Scientist: A tyrosine on one of the target's loops sits amid several binder side chains, with a tryptophan and many acidic residues nearby. The target is a ricin B-related lectin from Cordyceps: MTFPDGEFLIRNRASGRCLDVAYMSTEAGGSVIAWEAKSDDEDASNQRWRFEDGQLINCHSGLALCFNQIEGESGATQEERNGSDGQIFEYSDGIIRLASHPEFVVGEWEGDVKIAHDDESDPARRWEC

The starting design is a 63-residue minibinder: PRKLNIPPTEKEMRQYVEYFKRQVEKTMKKYGLSYEEAIEFLMARIEFKQSDEFAERLRRLVQ

Colleague: That is the target's Tyr23, and the tryptophan is its Trp35. Every structure and binding effect here is a computational prediction, not a measurement.

Scientist: The binder's Pro8 rests on target Tyr23, Lys11 pairs with Glu27, and Gln23 grazes an acidic loop. Does P8R with K11R and Q23L improve predicted binding, or is it a liability?

Colleague: It's a large predicted liability, with no reliable pose. Losing proline's rigid ring may matter, but the substitutions can't be separated.

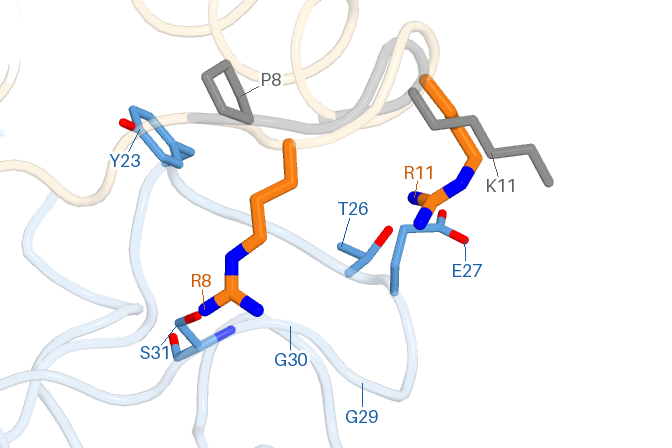
K11R and P8R overlaid on the parent's pose near target Tyr23 and Glu27, with old side chains gray, new ones orange and target residues blue. The close-ups each come from a single predicted structure, whose polar contacts are dashed; the text counts only contacts that most of the models share.

Scientist: What's the likely effect of P1Q, Q15N and Q50F? Pro1 has no steady partner, Gln15 hydrogen-bonds to target Thr26 and Glu27, and Gln50 brushes Tyr23 and Trp35.

Colleague: Likely a gain in binding, so this becomes the parent sequence. Gln1 stays free, Asn15 keeps a bond to Thr26, and Phe50 packs against Tyr23. That aromatic contact is a plausible cause, though it isn't isolated.

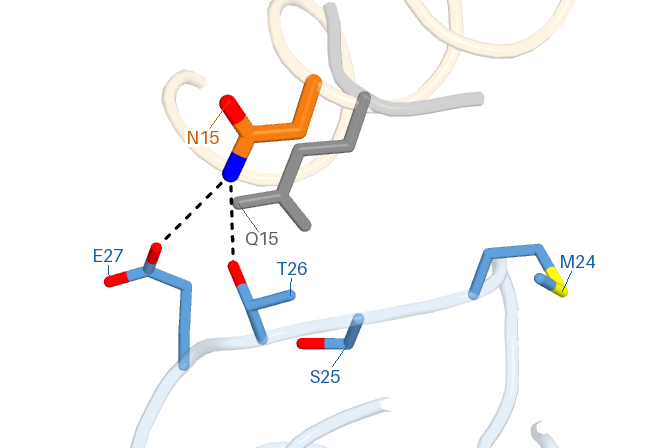
Q15N beside target Met24, Ser25, Thr26 and Glu27.

Scientist: Is the target expected to be bound less tightly after N15E, F50P and R57Y? Asn15 and Phe50 make those contacts, while Arg57 has none that lasts.

Colleague: Yes, far less tightly in the model, which finds no convincing pose. Proline removes the aromatic ring, and Glu15 may repel the target's Glu27.

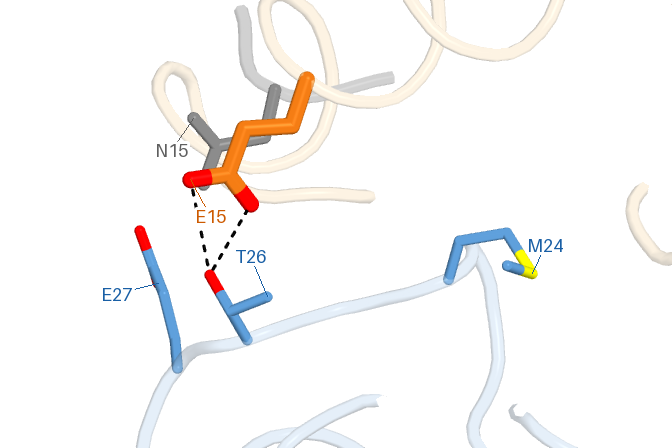
N15E with target Met24, Thr26 and Glu27.

Scientist: Glu12 hydrogen-bonds to target Ser25, and Tyr16 lies against Tyr23. Is the E12R, Y16N variant predicted to bind less well than the parent sequence?

Colleague: Yes, much less well by prediction, with no settled pose. Arginine can't accept glutamate's hydrogen bond and asparagine offers little packing surface, so either could be responsible.

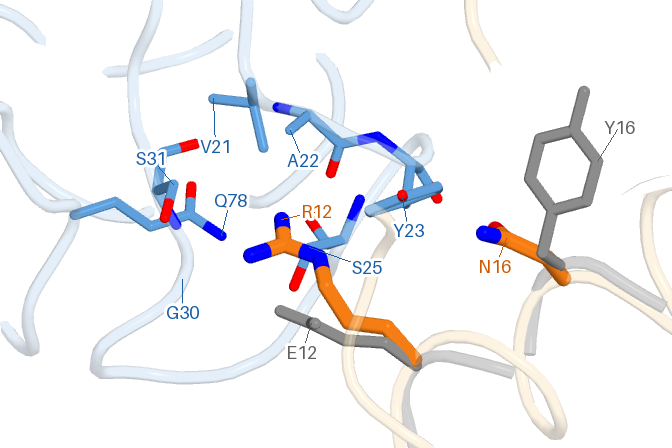
E12R and Y16N overlaid on the parent's pose near target Tyr23 and Ser25.

Scientist: Is E12W with K49R worth synthesizing, if I'm choosing by predicted affinity? Besides Glu12's bond, it affects Lys49, which leans on target Trp35.

Colleague: No, it's predicted to bind far worse, and its placement is uncertain. Tryptophan may be too bulky beside Ser25, though K49R could contribute.

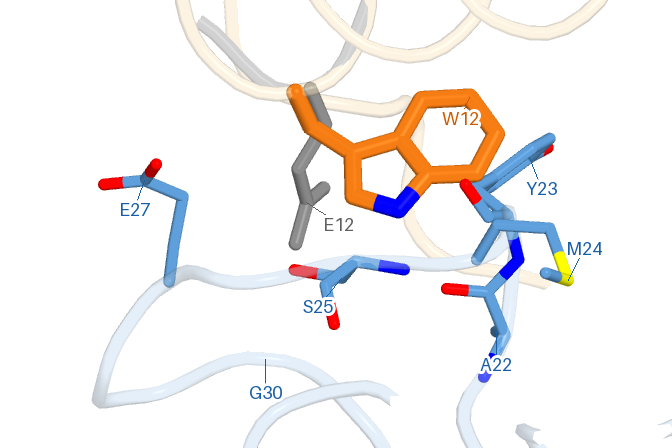
E12W overlaid on the parent's pose near target Tyr23, Ser25 and Glu27.

Scientist: Does Y16L alone hurt modelled binding, given Tyr16's contact with target Tyr23?

Colleague: Yes, it hurts predicted binding badly, leaving no dependable pose. Being hydrophobic apparently isn't enough, and the broad, flat ring may be needed.

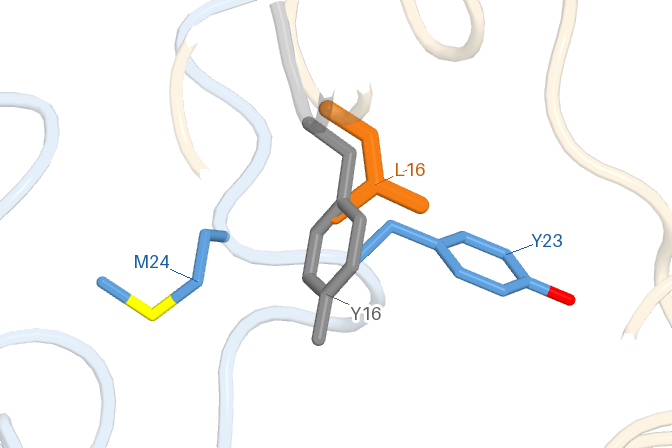
Y16L beside target Tyr23 and Met24.

Scientist: Lys3 has no steady partner, and Ile6 bonds through its backbone to target Tyr23. Is K3S with I6E an improvement or a liability?

Colleague: A large liability in the model. The backbone bond survives, Ser3 grazes target Ser31, and Lys11 gains a salt bridge to Glu27, but the binder's Arg2 loses Glu110. Extra negative charge may displace this loop from the acidic surface.

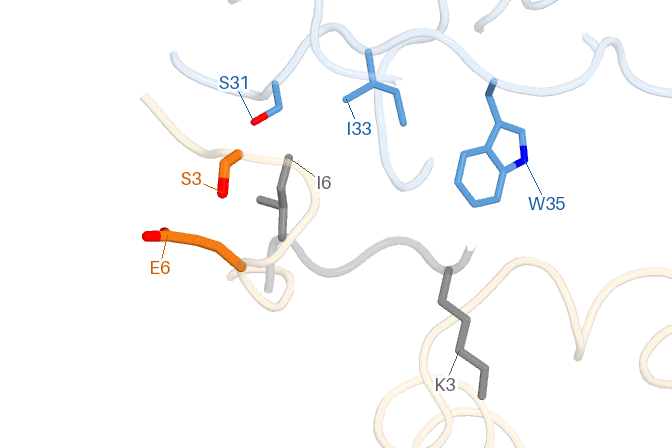
I6E and K3S near target Ser31, Ile33 and Trp35.

Scientist: What's the likely effect of I6V, Y19L and R45E? Ile6 makes that backbone bond, Tyr19 packs against target Met24 and Asp43, and Arg45 skims Ser39.

Colleague: Likely a large loss. The binder sits differently, with Leu19 against target Ala22, Tyr23, Ile33 and Trp35, and neither Val6 nor Glu45 engaged. Tyr19 may help fix the original orientation.

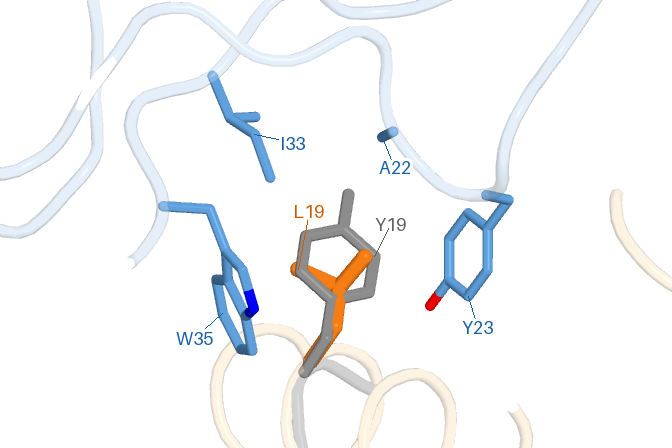
Y19L near target Ala22, Tyr23, Ile33 and Trp35, with the old binder overlaid on the new pose.

Scientist: Lys11 lies against target Glu27, and Phe54 against Tyr23. Is computed binding less tight after K11R and F54R?

Colleague: Yes, it's predicted to be far less tight. Arg11 forms a salt bridge with Glu27, but Arg54 hardly reaches Tyr23. The lost ring packing probably outweighs the ion pair.

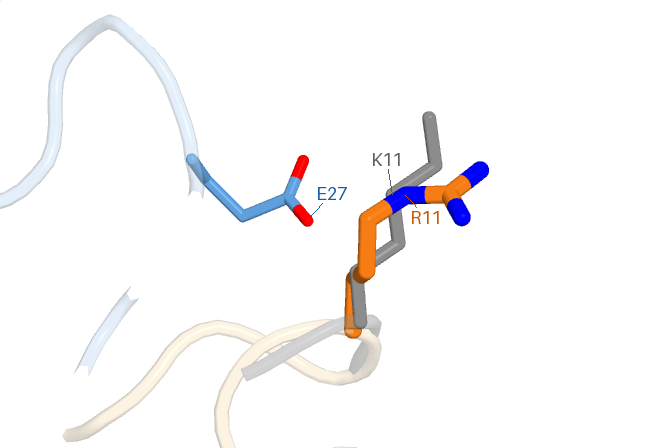
K11R beside target Glu27.

Scientist: Would the L4M, E12P, Q23E design be expected to bind less well than the parent sequence? Leu4 nestles among target Tyr23, Ile33 and Trp35, Glu12 holds Ser25, and the binder's Gln23 grazes Asp43.

Colleague: Yes, far less well in the model, with no clear pose. Proline could disturb the first helix, and Glu23 would face acidic residues. Methionine's part is unknown.

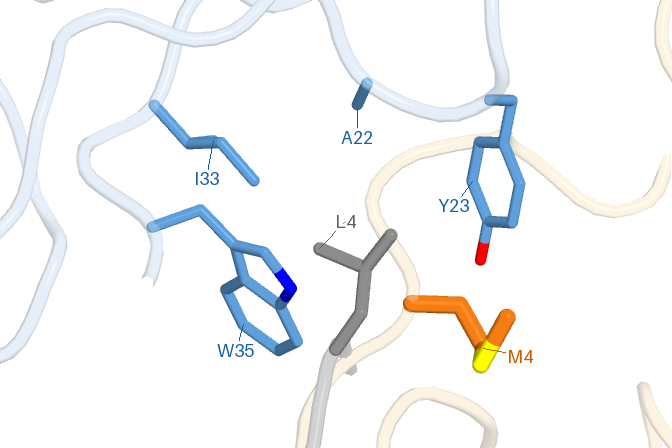
L4M overlaid on the parent's pose among target Ala22, Tyr23, Ile33 and Trp35.

Scientist: Is Y16R, replacing the ring that meets target Tyr23, worth synthesizing?

Colleague: No, it's expected to bind far worse, and no trustworthy pose emerges. With leucine also failing alone, the position seems to want an aromatic ring.

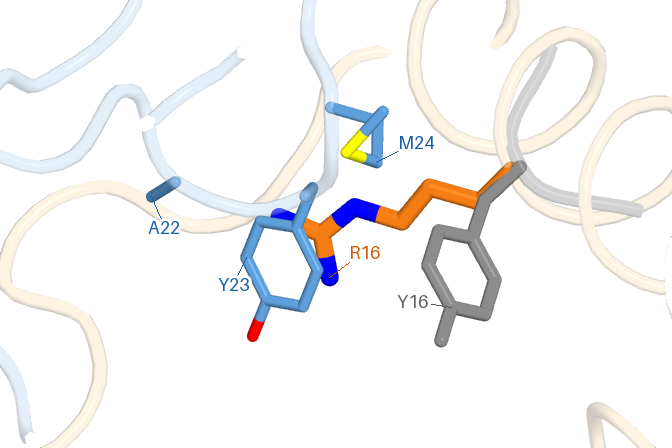
Y16R overlaid on the parent's pose near target Ala22, Tyr23 and Met24.

Scientist: Do R2L, K3I and L4T hurt predicted binding? Arg2 touches target Trp35, bonds to Glu110's backbone and pairs with Asp112. Lys3 is free, and Leu4 covers the hydrophobic patch.

Colleague: Yes, severely, by prediction. Ile3 reaches Trp35, but Leu2 only brushes the target, Thr4 disengages, and Phe50 leaves Tyr23. The loop apparently loses both its charged and hydrophobic anchors.

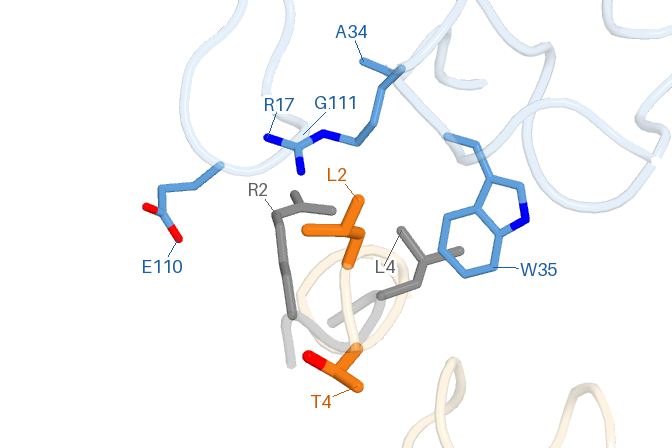
R2L and L4T near target Trp35 and Glu110, with the old binder overlaid on the new pose.

Scientist: Leu4, Phe50 and Phe54 all touch target Tyr23. Are L4W, F50L and F54W an improvement or a liability?

Colleague: A large predicted liability. Leu50 keeps its contact, but Trp4 moves to target Asp112 and Trp54 loses touch. The binder's Glu47 reaches Trp35 and nears the like-charged Asp20. The tryptophans may be too big for these spaces.

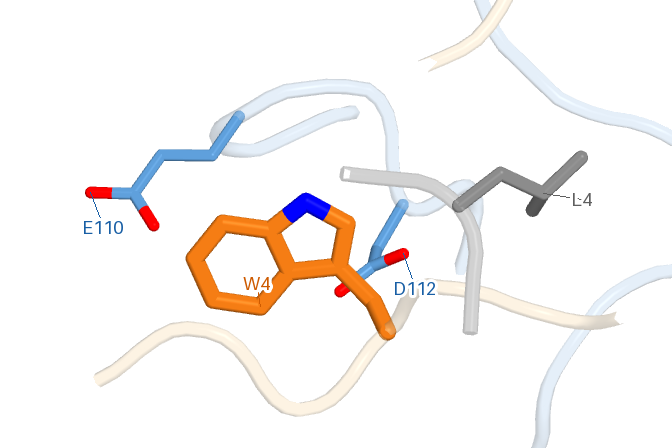
L4W near target Glu110 and Asp112, with the old binder overlaid on the new pose.

Scientist: What's the likely effect of R2H, F50W and F54Y? Arg2 grips target Glu110 and Asp112, and both phenylalanines meet Tyr23.

Colleague: Likely a loss, though a less drastic one. Trp50 still packs on Tyr23, but His2 merely grazes Trp35, Tyr54 disengages, and Asn15 loses Thr26. New polar contacts from Lys11 and Tyr19 apparently can't compensate.

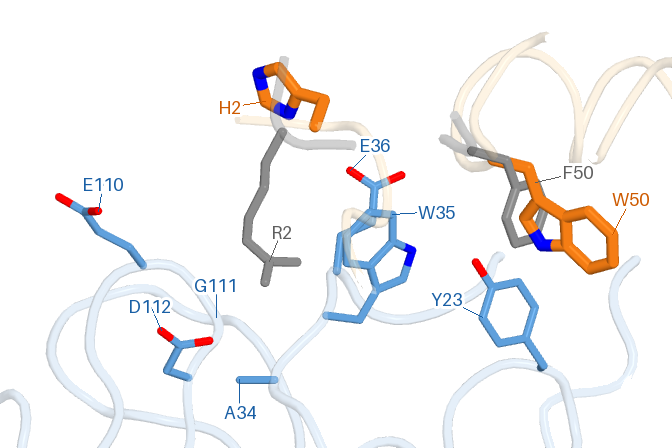
R2H and F50W near target Tyr23, Trp35, Glu110 and Asp112.

Scientist: Arg45 skims target Ser39, and Glu47 has no steady partner. Is the target predicted to be bound less tightly after R45K and E47Q?

Colleague: No, more tightly in the model, and this becomes the parent sequence. Neither new residue makes a lasting contact, so contacts don't explain it. Removing a negative charge may suit this acidic site.

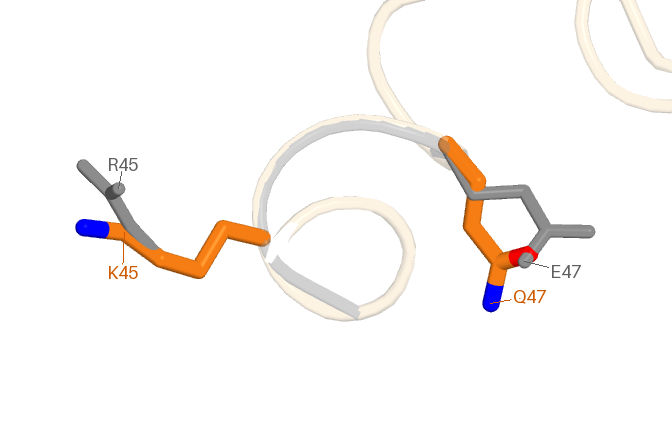
R45K and E47Q, with the old binder overlaid on the new pose and no target residue close enough to draw.

Scientist: Lys49 now packs on target Trp35 and forms a salt bridge with Glu36. Is the K49D design expected to bind less well?

Colleague: No, it's predicted to bind better, and it's carried forward. Asp49 still touches Trp35, although it sits near the like-charged Glu36. That glutamate gains a salt bridge from the binder's Lys45 and a backbone hydrogen bond from Gln1, which may more than repay the loss.

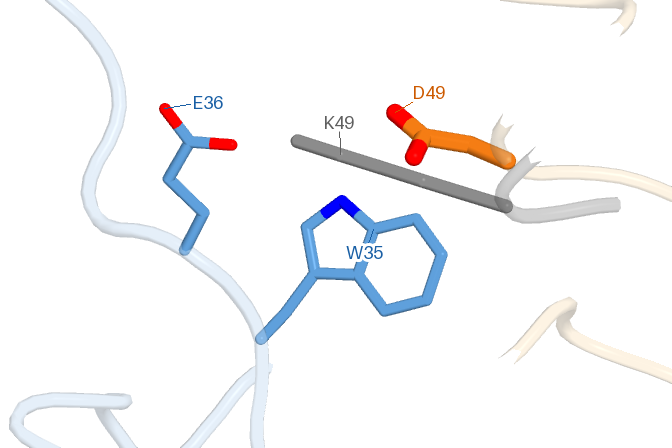
K49D beside target Trp35 and Glu36.

Scientist: Is E12H with N15Q and Q23Y worth synthesizing? Glu12 touches target Tyr23 and Ser25, close to Glu27. Asn15 bonds to Met24 and Thr26, and the binder's Gln23 rests on Glu42.

Colleague: No, it's predicted to bind far worse, with no credible pose. Larger residues may crowd the target's loops, but none can be singled out.

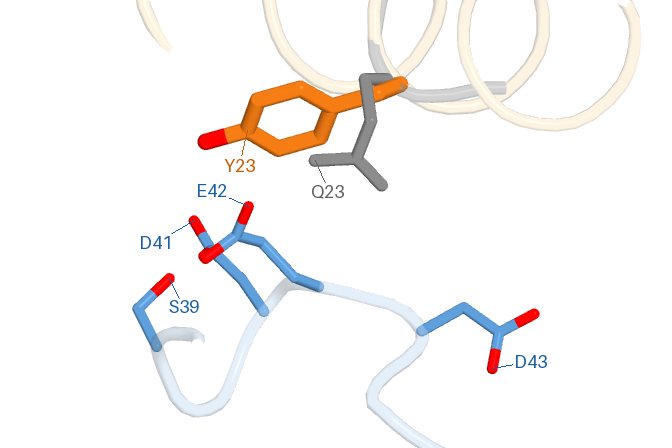
Q23Y overlaid on the parent's pose near target Asp41, Glu42 and Asp43.

Scientist: Do I6M and E12D hurt modelled binding? Ile6 has its backbone bond to target Tyr23, and Glu12 spans Tyr23 and Ser25.

Colleague: Yes, the predicted loss is large. Met6 keeps the backbone bond and Asp12 holds Ser25, but no longer Tyr23. The binder's Thr9 loses its bond to Glu27 and Asn15 leaves Met24, despite added contacts from Lys11 and Tyr16. Aspartate may be too short, though methionine could share the blame.

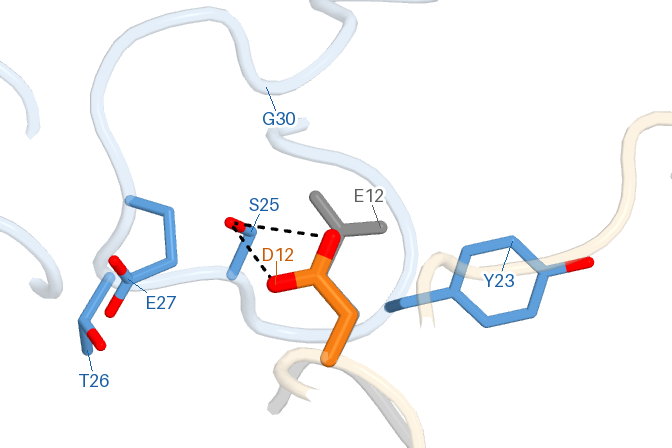
E12D near target Tyr23, Ser25 and Glu27.

Scientist: Which design is best overall?

Colleague: The one carrying P1Q, Q15N, R45K, E47Q, K49D and Q50F, predicted to bind far better than the start through a confidently modelled interface: QRKLNIPPTEKEMRNYVEYFKRQVEKTMKKYGLSYEEAIEFLMAKIQFDFSDEFAERLRRLVQ

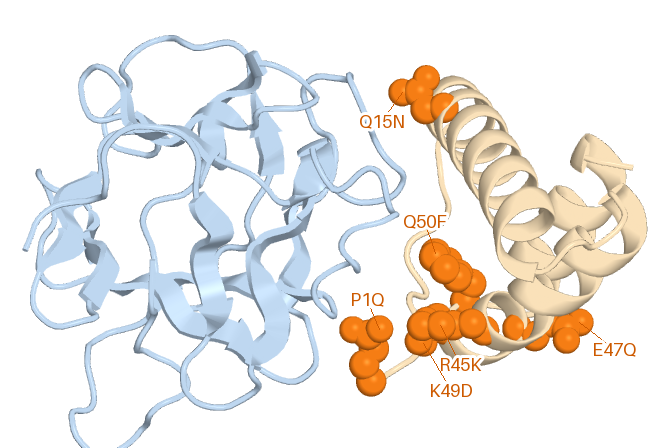
The final complex, with the target pale blue, the binder pale orange and the substituted side chains as orange spheres.

Scientist: What does this target want from a binder?

Colleague: The predictions favor surrounding its Tyr23 with the binder's Leu4, Pro8, Tyr16, Phe50 and Phe54, with Leu4 also covering Ile33 and Trp35. The evidence is firmest for a ring at 16, since most other substitutions come in groups.

They also favor Glu12 and Asn15 hydrogen-bonding to the target's Met24–Thr26 stretch, and Tyr19 resting on Met24. Positive side chains meet the acidic rim: binder Arg2 with target Asp112, Arg22 with Asp43, Lys30 with Asp41, and Lys45 with Glu36. Charge isn't a blanket rule, since aspartate is preferred to lysine at 49 in this setting.

The modelled results argue against replacing Glu12 or Arg2, putting tryptophan at 4 or 54, or giving up packing around the target's Tyr23 for an extra salt bridge.